The target was an SRPBCC domain-containing protein from Mucilaginibacter.

Target sequence: MKIVPIIKQIEIAAPADKVWRALFNNELNRQWLSIFSAGTYAETDWSTGSNVLFVDGANDGIIGHIVTNNPHTEMVIKYDGFIYKGVQDVSSEQAQAYKGSHEVYKLTDKGGSTVLDISAAMGEDYLELMLVAWDEALAKIKSLAEGLN

Starting nanobody, numbered sequentially along the chain: QVQLVESGGGLVQAGGSLTLSCVASGRISPIGIVGWFRQAPGKEREFVAAIRVLSNTTNYADSVKGRFTISRDDAKNTVYLQMNSLKPEETAVYYCAAFENLFLLEMGKKSLYWGQGTQVTVSS

Structure prediction before any mutation:
């Protein structure tokens, strides 16, 4: 299975601190994570070095750890494997193919607006479906950030 | 727990049209994406089109843009693929598929539900 990057950019009419809240505040974060699977949330304290699980109501998802947390500027998550029905998989061929791939969020403040750059990794067979999901997630992130006071 | 059944395939002349249907039994996830894929003999399965069920946001493979239209009828729990101006190289088995957990796409096909496929043959 070949792993390919997903690279997207969106301009959000909100300052970087509000975009950061839309991305990583637990209540807001789960609203756009639900684009990928109903009820998905992040199990983490977001601290550099901490584990993160992105899991849905069936206990399916992704395992990683926080590499970088520079508030309002950059979040980098490194993939470690998968969780399927609550059982972690960090050693299978599928998990090893994703291990070391990064999920990156970069915020560039443009004086009242923010450019958000994202990078994620995906197996090429289903890239188009994930590209659609990321477009919807980014639109939701934008709506959330622009709706904050 | 989701069963997908494709229909509407058949033989058509080049330049002709077909409409494929994908009927779901059970619940498609509220965040679900339904996609159409195709596989020609001796080829890998390739993406054709997708629709996000709740928002009706669509995406198409470049090779079919402007000729194919994906749509849905929520009351019938059905997704359609309208295929116009068909080309002989589009002869394939067409599959619909649904995702409940897009994170598992990185692990392959574990959360992807597939139909059994419907044959489309485009004669020159």
């Amino acid at each position: 299975m070949k792993i390919v990057p997903i690279i997207k950019q969106i301009e959000i009419a909100a300052p970087a601190d509000k975009v950061w809240r839309a991305l990583f505040n637990n209540e807001l974060n789960r609203q756009w994570l639900s684009i990928f699977s109903a009820g998905t949330y992040a199990e983490t304290d977001w601290s550099t070095g901490s584990n993160v699980l992105f899991v849905d109501g069936a206990n399916d998802g992704i395992i990683g750890h926080i590499v970088t947390n520079n508030p309002h500027t950059e979040m980098v998550i490194k993939y470690d494997g998968f969780i399927y029905k609550g059982v972690q998989d960090v050693s299978s061929e599928q998990a090893q193919a994703y291990k070391g791939s990064h999920e990156v969020y970069k915020l560039t403040d443009k004086g009242g607006s923010t450019v958000l750059d994202i990078s994620a990794a995906m197996g090429e067979d289903y890239l188009e479906l994930m590209l659609v999901a990321w477009d919807e997630a980014l639109a939701k992130i934008k709506s959330l950030a622009e709706g904050l006071n | 727990q989701v069963q997908l059944v494709e229909s509407g395939g058949g033989l058509v002349q080049a330049g002709g049209s077909l409409t494929l249907s994908c009927v779901a039994s059970g619940r498609i996830s509220p965040i679900g994406i339904v996609g159409w894929f195709r596989q020609a003999p001796g080829k890998e399965r390739e993406f054709v089109a997708a629709i996000r069920v709740l928002s009706n946001t669509t995406n198409y493979a470049d090779s079919v843009k402007g000729r194919f239209t994906i749509s849905r009828d929520d009351a019938k729990n059905t997704v359609y693929l309208q295929m116009n101006s068909l080309k002989p190289e589009e002869t394939a088995v067409y599959y619909c598929a649904a995702f409940e957990n897009l994170f598992l796409l990185e692990m392959g096909k574990k959360s992807l539900y597939w139909g059994q496929g419907t044959q489309v043959t485009v004669s020159s």

All structures and effects described here were computed from models of the binding interface, not measured.

Step 1 made three changes in the nanobody's CDR3 loop: L102F, M107D and L112Y. L102 had shared a backbone hydrogen bond with the target's F36 and lain against F36 and M130, while M107 had touched target F82 and Y84, and L112 target Y126. Predicted binding was reduced, and the starting design remained the running best. No reliable pose emerged, though placing a charge against aromatic rings may have been costly.

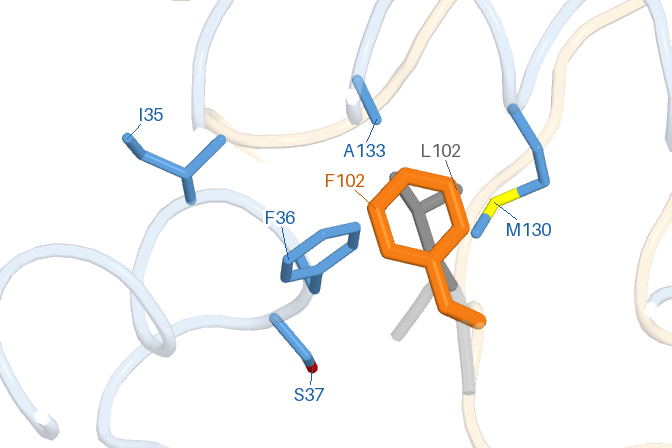
L102F beside target F36, M130 and A133, with the old side chain gray, the new one orange and target residues blue. Each close-up shows one of several predicted models, with close polar atoms joined by dashes; the text goes by what most predictions agree on, which may be fewer bonds.

Step 2 combined A50H in CDR2 with L104F and G108H in CDR3. L104 had rested on the target's D60 and Y84, while A50 and G108 had only grazed target L129 and Y126, respectively. The modelled interaction got weaker. All three residues grew, so crowding was plausible, but the pose was too uncertain to tell.

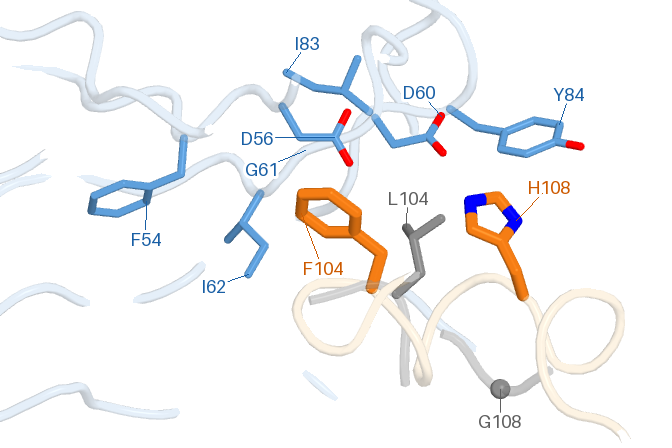
L104F and G108H near target D60, G61, I62 and Y84.

In step 3 the changes were I33W in CDR1, S55Y in CDR2 and L105I in CDR3. I33 had brushed the target's L129, S55 had hydrogen-bonded to target E136, and L105 had leaned on target Y126. Predicted affinity was lower. The model could not place this binder with confidence, leaving the cause open.

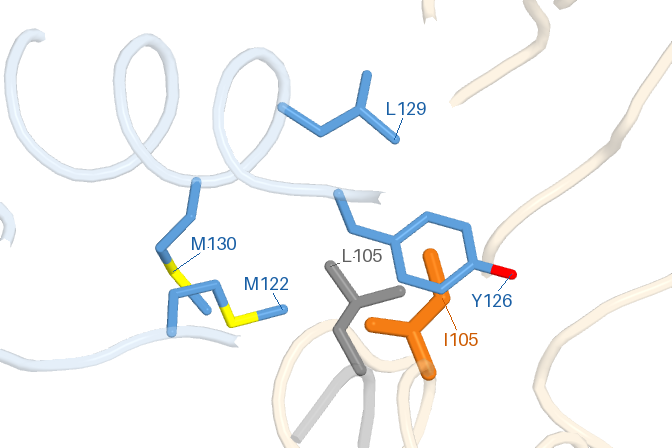
L105I with target M122, Y126, L129 and M130.

Step 4 brought F103R, L105A and G108E. F103 had sat against the target's F36, T40 and I62, while L105 and, more lightly, G108 had met target Y126. The modelled interface improved greatly, and this became the running best.

In a shifted pose, binder R103 lay along target F36, I62, M122 and M130, hydrogen-bonded to Y79 and formed a salt bridge with the target's E103. A105 made only faint contact with target Y126, and E108 reached target F82 and Q94, close to the like charge of D89. Arginine probably suited this site because its hydrocarbon stem could meet nonpolar walls while its tip paired with an acid, although the three changes were not tested separately.

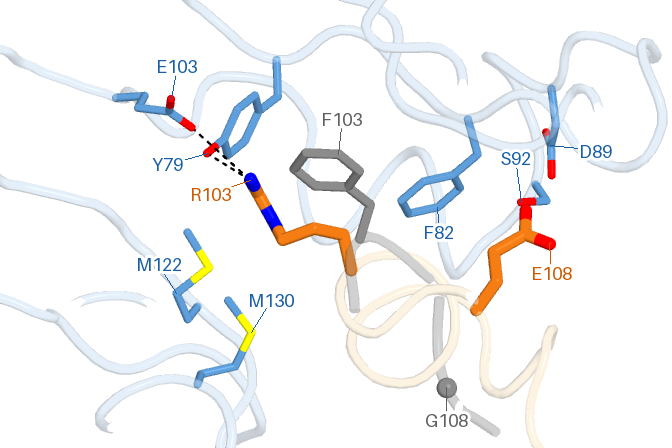
F103R and G108E among target Y79, F82, D89, E103 and M130.

Step 5 added V34M, R52L and M107L. V34 had made no lasting target contact. R52, in CDR2, had formed a salt bridge with the target's E136 and a hydrogen bond to the backbone of target I35, and M107 had touched target I62, F82 and Y98. Predicted binding was improved, and all three were carried forward.

M34 stayed clear of the target, L52 lay on target V132 and E136, and L107 met target F82 and Q94. Binder E106 also gained a hydrogen bond to target Y98. Nonpolar contact on the helix bearing V132 may have made up for the lost salt bridge.

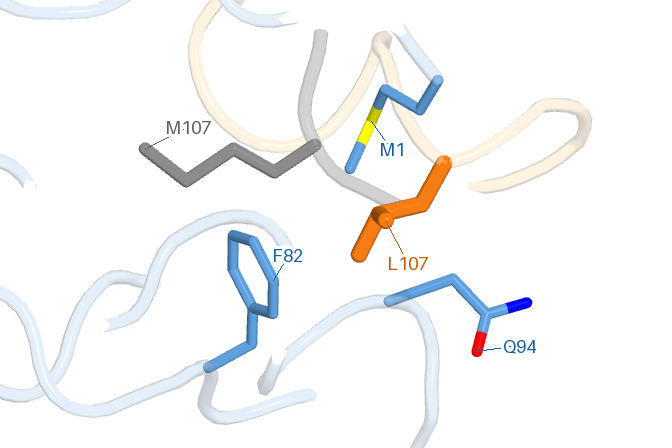
M107L near target M1, F82 and Q94, with the old binder laid onto the new pose.

Step 6 tried P30Y, L102I, R103H and S111L. P30 and S111 had skimmed the target's A38 and D60, respectively. L102 had contacted target F36, L129 and M130, and R103 had held the salt bridge to target E103. These changes were predicted to destabilize the complex severely. No dependable pose was found, but histidine, shorter than arginine and mostly neutral, would be unlikely to preserve that bridge.

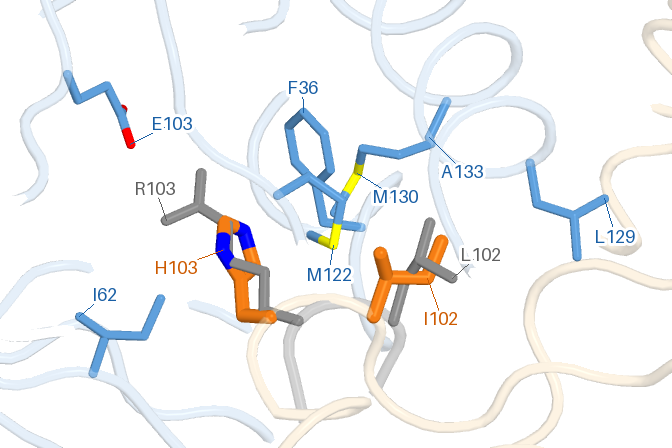
R103H and L102I with target F36, I62, E103 and M130.

Step 7 made the single change E106F. The CDR3 glutamate had touched the target's M1, Y98, M122 and G123, hydrogen-bonding to Y98 and the G123 backbone. Predicted affinity was much lower. Of those partners, phenylalanine kept only Y98. In this background, the ring apparently did not repay the loss of the hydrogen bonds.

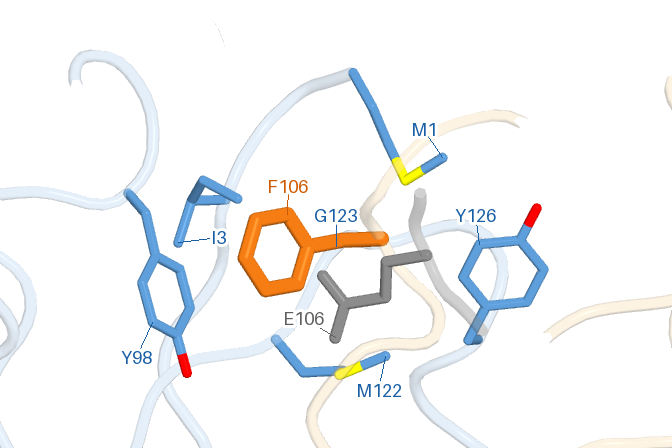
E106F beside target M1, Y98, M122 and G123.

L52I, S55N and L107V made up step 8. L52 had covered the target's V132 and E136, S55 had hydrogen-bonded to E136, and L107 had met target F82 and Q94. The modelled interface deteriorated. N55 kept the hydrogen bond and V107 added target M1 and Y98, but I52 lost V132 and binder E106 lost its bond to Y98. Those losses may have outweighed the gains.

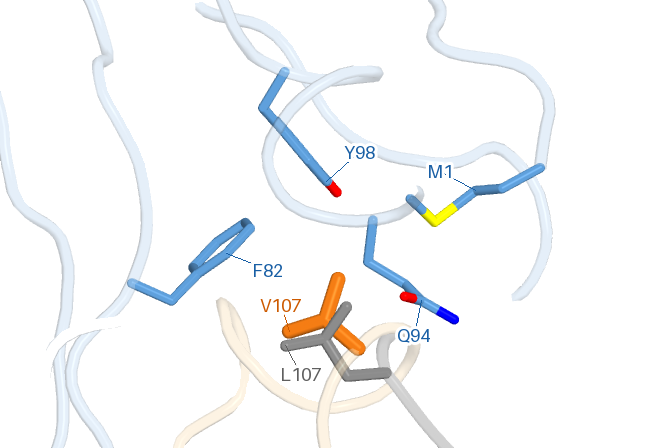
L107V with target M1, F82, Q94 and Y98.

Step 9 joined E106F with T57S and S111G. T57, in CDR2, had hydrogen-bonded to the target's E136, E106 to target Y98 and G123, and S111 had just reached target D60. Predicted binding was reduced. S57 preserved its bond, G111 had no steady partner, and F106 lay against target I3 and Y98. The missing glutamate bonds were again a likely cost.

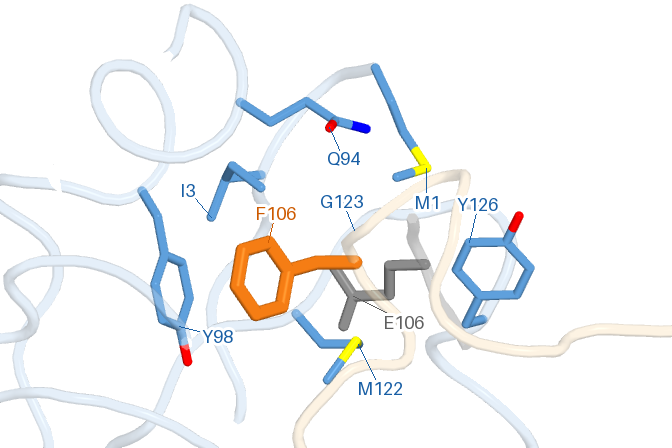
E106F near target I3, Y98 and G123.

Step 10 introduced S55F, F99W and S111T. S55 had bonded to the target's E136, F99 in CDR3 had rested on target Y126 and L129, and S111 had grazed target D60. The modelled interaction got much weaker. W99 kept the same partners, T111 touched target D60 and Y84, and F55 met target I35. Hydrogen bonds from binder 55 to E136 and from binder E106 to target Y98 disappeared, which perhaps mattered more than the added contact.

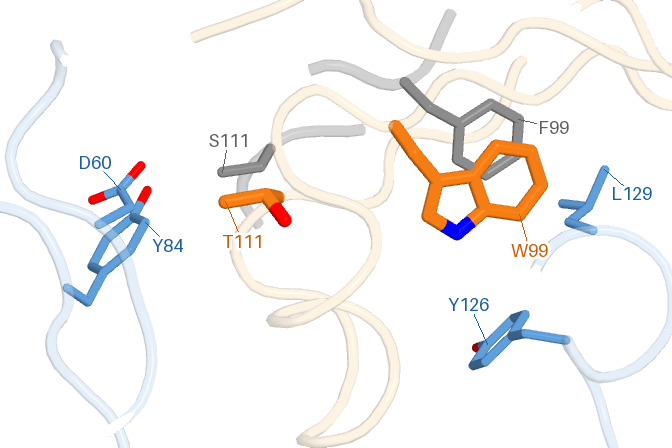
F99W and S111T with target D60, Y84, Y126 and L129.

In step 11 the changes were P30L, L52F and L112W. P30 had brushed the target's A38, L52 had lain on target V132 and E136, and L112 on target Y126. Predicted affinity fell sharply. L30 found no steady partner, F52 sat on target V132 and A133, and W112 spanned target Y126 and L129. Binder E106 lost its bond to target Y98, but the contacts did not clearly explain so large a drop.

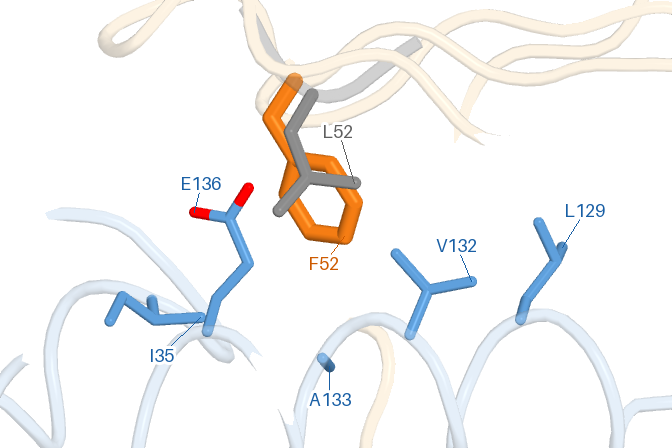
L52F beside target V132, A133 and E136.

Step 12 combined T57V, R103N and L107V. T57 had hydrogen-bonded to the target's E136, R103 had paired with target E103, and L107 had touched target F82 and Q94. The modelled interface deteriorated badly, and no trustworthy pose remained. Valine lacks threonine's hydroxyl and asparagine lacks arginine's reach and charge, so both polar links were probably lost.

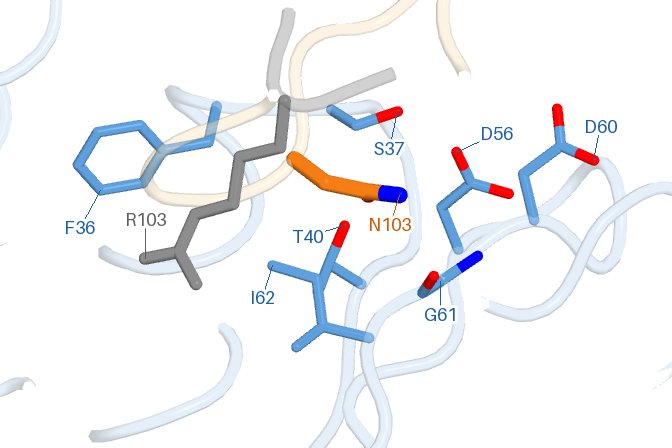
R103N near target F36, D56, D60 and I62.

Step 13 tested F99Y, L104N and K110R, all in CDR3. F99 had contacted the target's Y126 and L129, L104 target D60, G61 and F82, and K110 target Y84. Predicted binding was greatly reduced. With the pose unresolved, one could only suspect that a polar amide poorly replaced leucine against the target's strands.

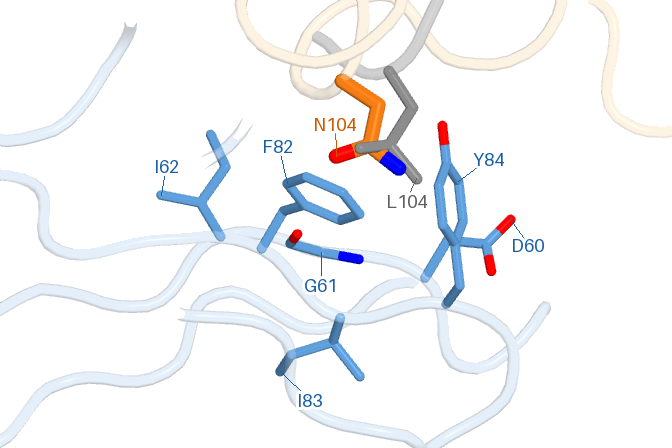
L104N with target D60, G61, I62 and F82.

Step 14 brought L52A, L104E and E106D. L52 had covered the target's V132 and E136, L104 had lain by target D60, G61 and F82, and E106 had bonded to target Y98 and G123. The set was predicted to destabilize the complex strongly. The binder's placement was uncertain, but E104 may have been repelled by D60, and the two shortened side chains may have fallen short of their partners.

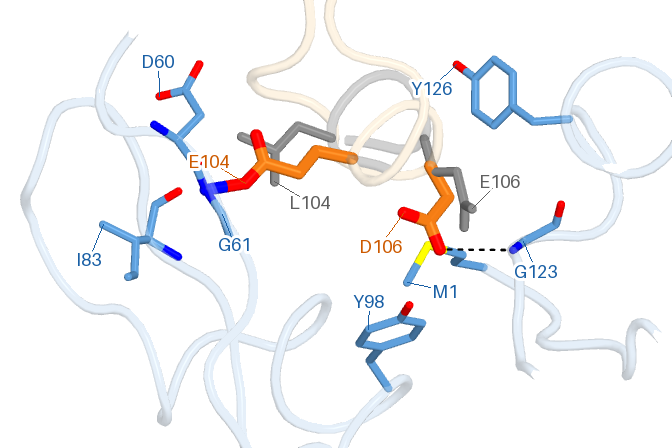
E106D and L104E near target D60, Y98 and G123.

Step 15 made the changes G32K, L54S, F99L and E106F. G32 in CDR1 and L54 in CDR2 had lacked steady target contacts. F99 had rested on the target's Y126 and L129, and E106 had bonded to target Y98 and G123. The modelled interaction got stronger, giving a new running best.

K32 hydrogen-bonded to the backbone of target S34 and touched target S37, while S54 hydrogen-bonded to target E136. L99 lost steady contact, and F106 met target I3 and Y98. Because E106F alone had been unfavorable, the gain probably came from the new polar links or from the combination.

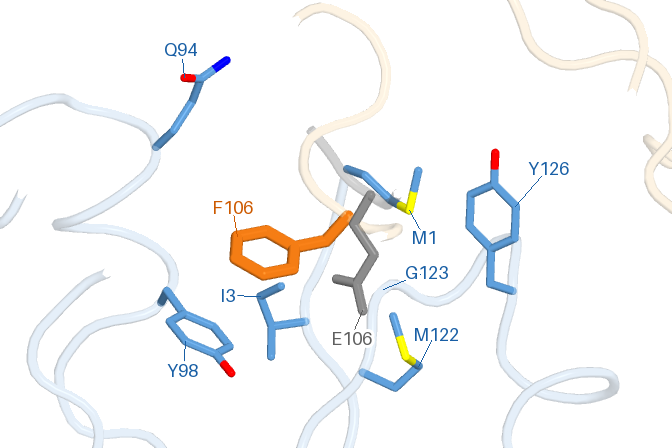
E106F among target I3, Y98, M122 and G123.

Step 16 changed one CDR2 residue, N59Y. In the running best, N59 had hydrogen-bonded to the backbone of the target's D125. Predicted affinity was far lower. Tyrosine lay on target V132 instead, and binder I33 lost contact with target Y126. The small amide seemed to supply a backbone link that the bulky ring could not.

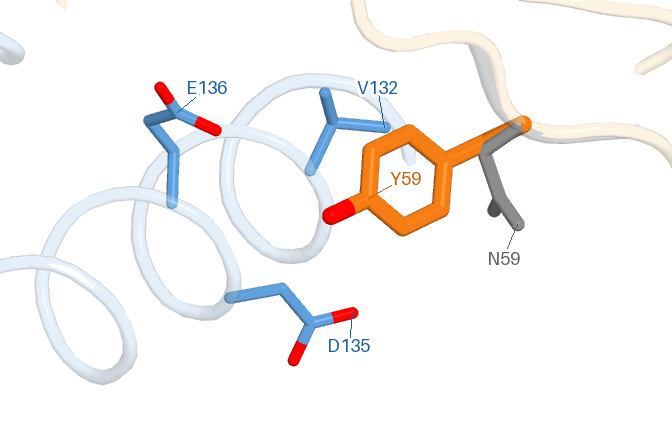
N59Y near target V132, D135 and E136, with the old binder laid onto the new pose.

Step 17 combined P30H, L52I, L107P and E108D. P30 had skimmed the target's A38, L52 had touched target L129 and V132, and L107 target F82 and Q94. E108 had met target M1 and hydrogen-bonded to target Y126, near the like charge of D125. The modelled interface deteriorated markedly.

The pose shifted, leaving H30 without a steady partner, I52 on target V132 and E136, and P107 still on F82 and Q94. D108 touched only Q94, and binder S54 lost its bond to E136. The two lost hydrogen bonds probably contributed.

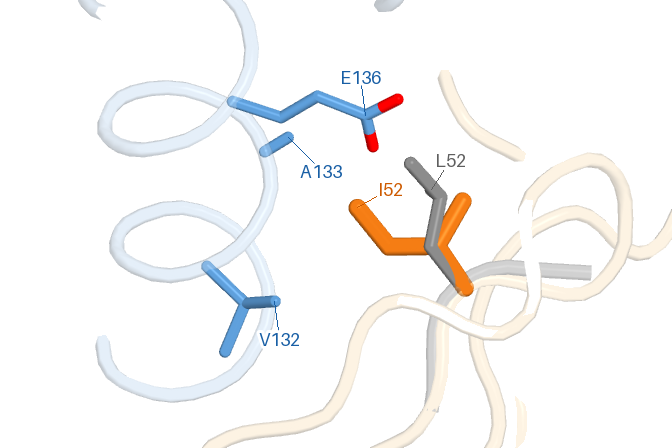
L52I with target V132, A133 and E136, the old binder laid onto the new pose.

Step 18 made the single change L112F, at a CDR3 position that had only grazed the target's Y126. Predicted binding was improved, and the change was kept. F112 rested against Y126, and binder L107 gained a backbone hydrogen bond to target Q94. The broader aromatic face likely reached the tyrosine better than leucine had.

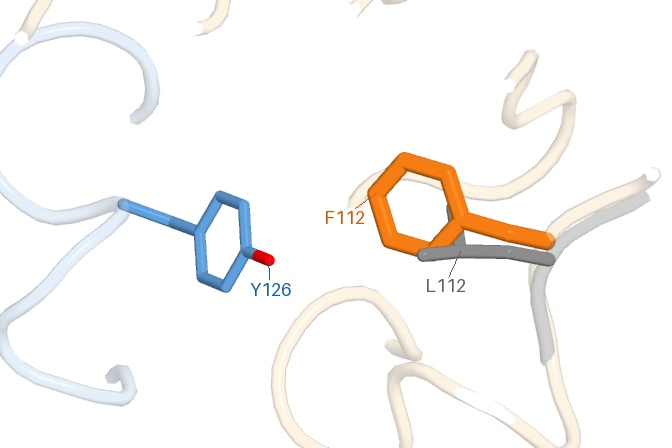
L112F beside target Y126.

This design was the best overall, with a confidently modelled interface and much stronger predicted binding than the start. It carried G32K, V34M, R52L, L54S, F99L, F103R, L105A, E106F, M107L, G108E and L112F.

Final sequence: QVQLVESGGGLVQAGGSLTLSCVASGRISPIKIMGWFRQAPGKEREFVAAILVSSNTTNYADSVKGRFTISRDDAKNTVYLQMNSLKPEETAVYYCAALENLRLAFLEKKSFYWGQGTQVTVSS

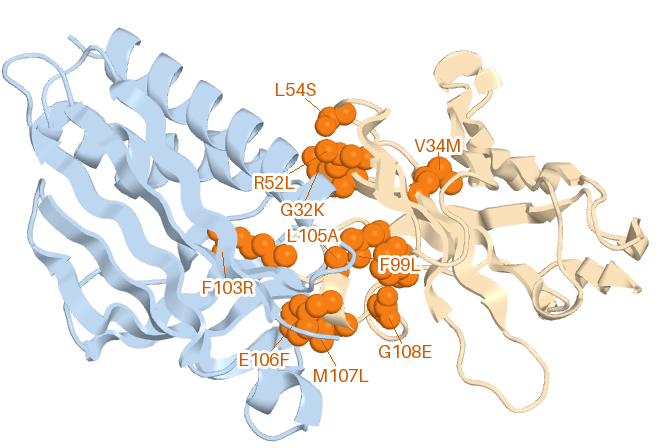
The final complex, with the target pale blue, the binder pale orange and side chains that differ from the start as orange spheres.

For this target, the predictions favored an interface carried mainly by CDR3. Binder L102 joined the backbone of target F36, and a long, positive arginine at binder 103 reached past nonpolar residues to target E103. Leucines at 104 and 107 covered the target's surface around I62 and F82, E108 hydrogen-bonded to target Y126, and phenylalanine at 112 lay against that same ring. Phenylalanine at 106 was favored only together with other changes.

Outside CDR3, the models favored leucine at binder 52 against target L129 and V132, with polar partners at 32, 54 and 59 for the target's S34 backbone, E136 side chain and D125 backbone. The clearest things to avoid were tyrosine at 59 and giving up the hydrogen bonds of E106 without compensation. Replacing R103, L104 or L52 also went with weaker predicted binding, though only in combined changes that left individual effects uncertain.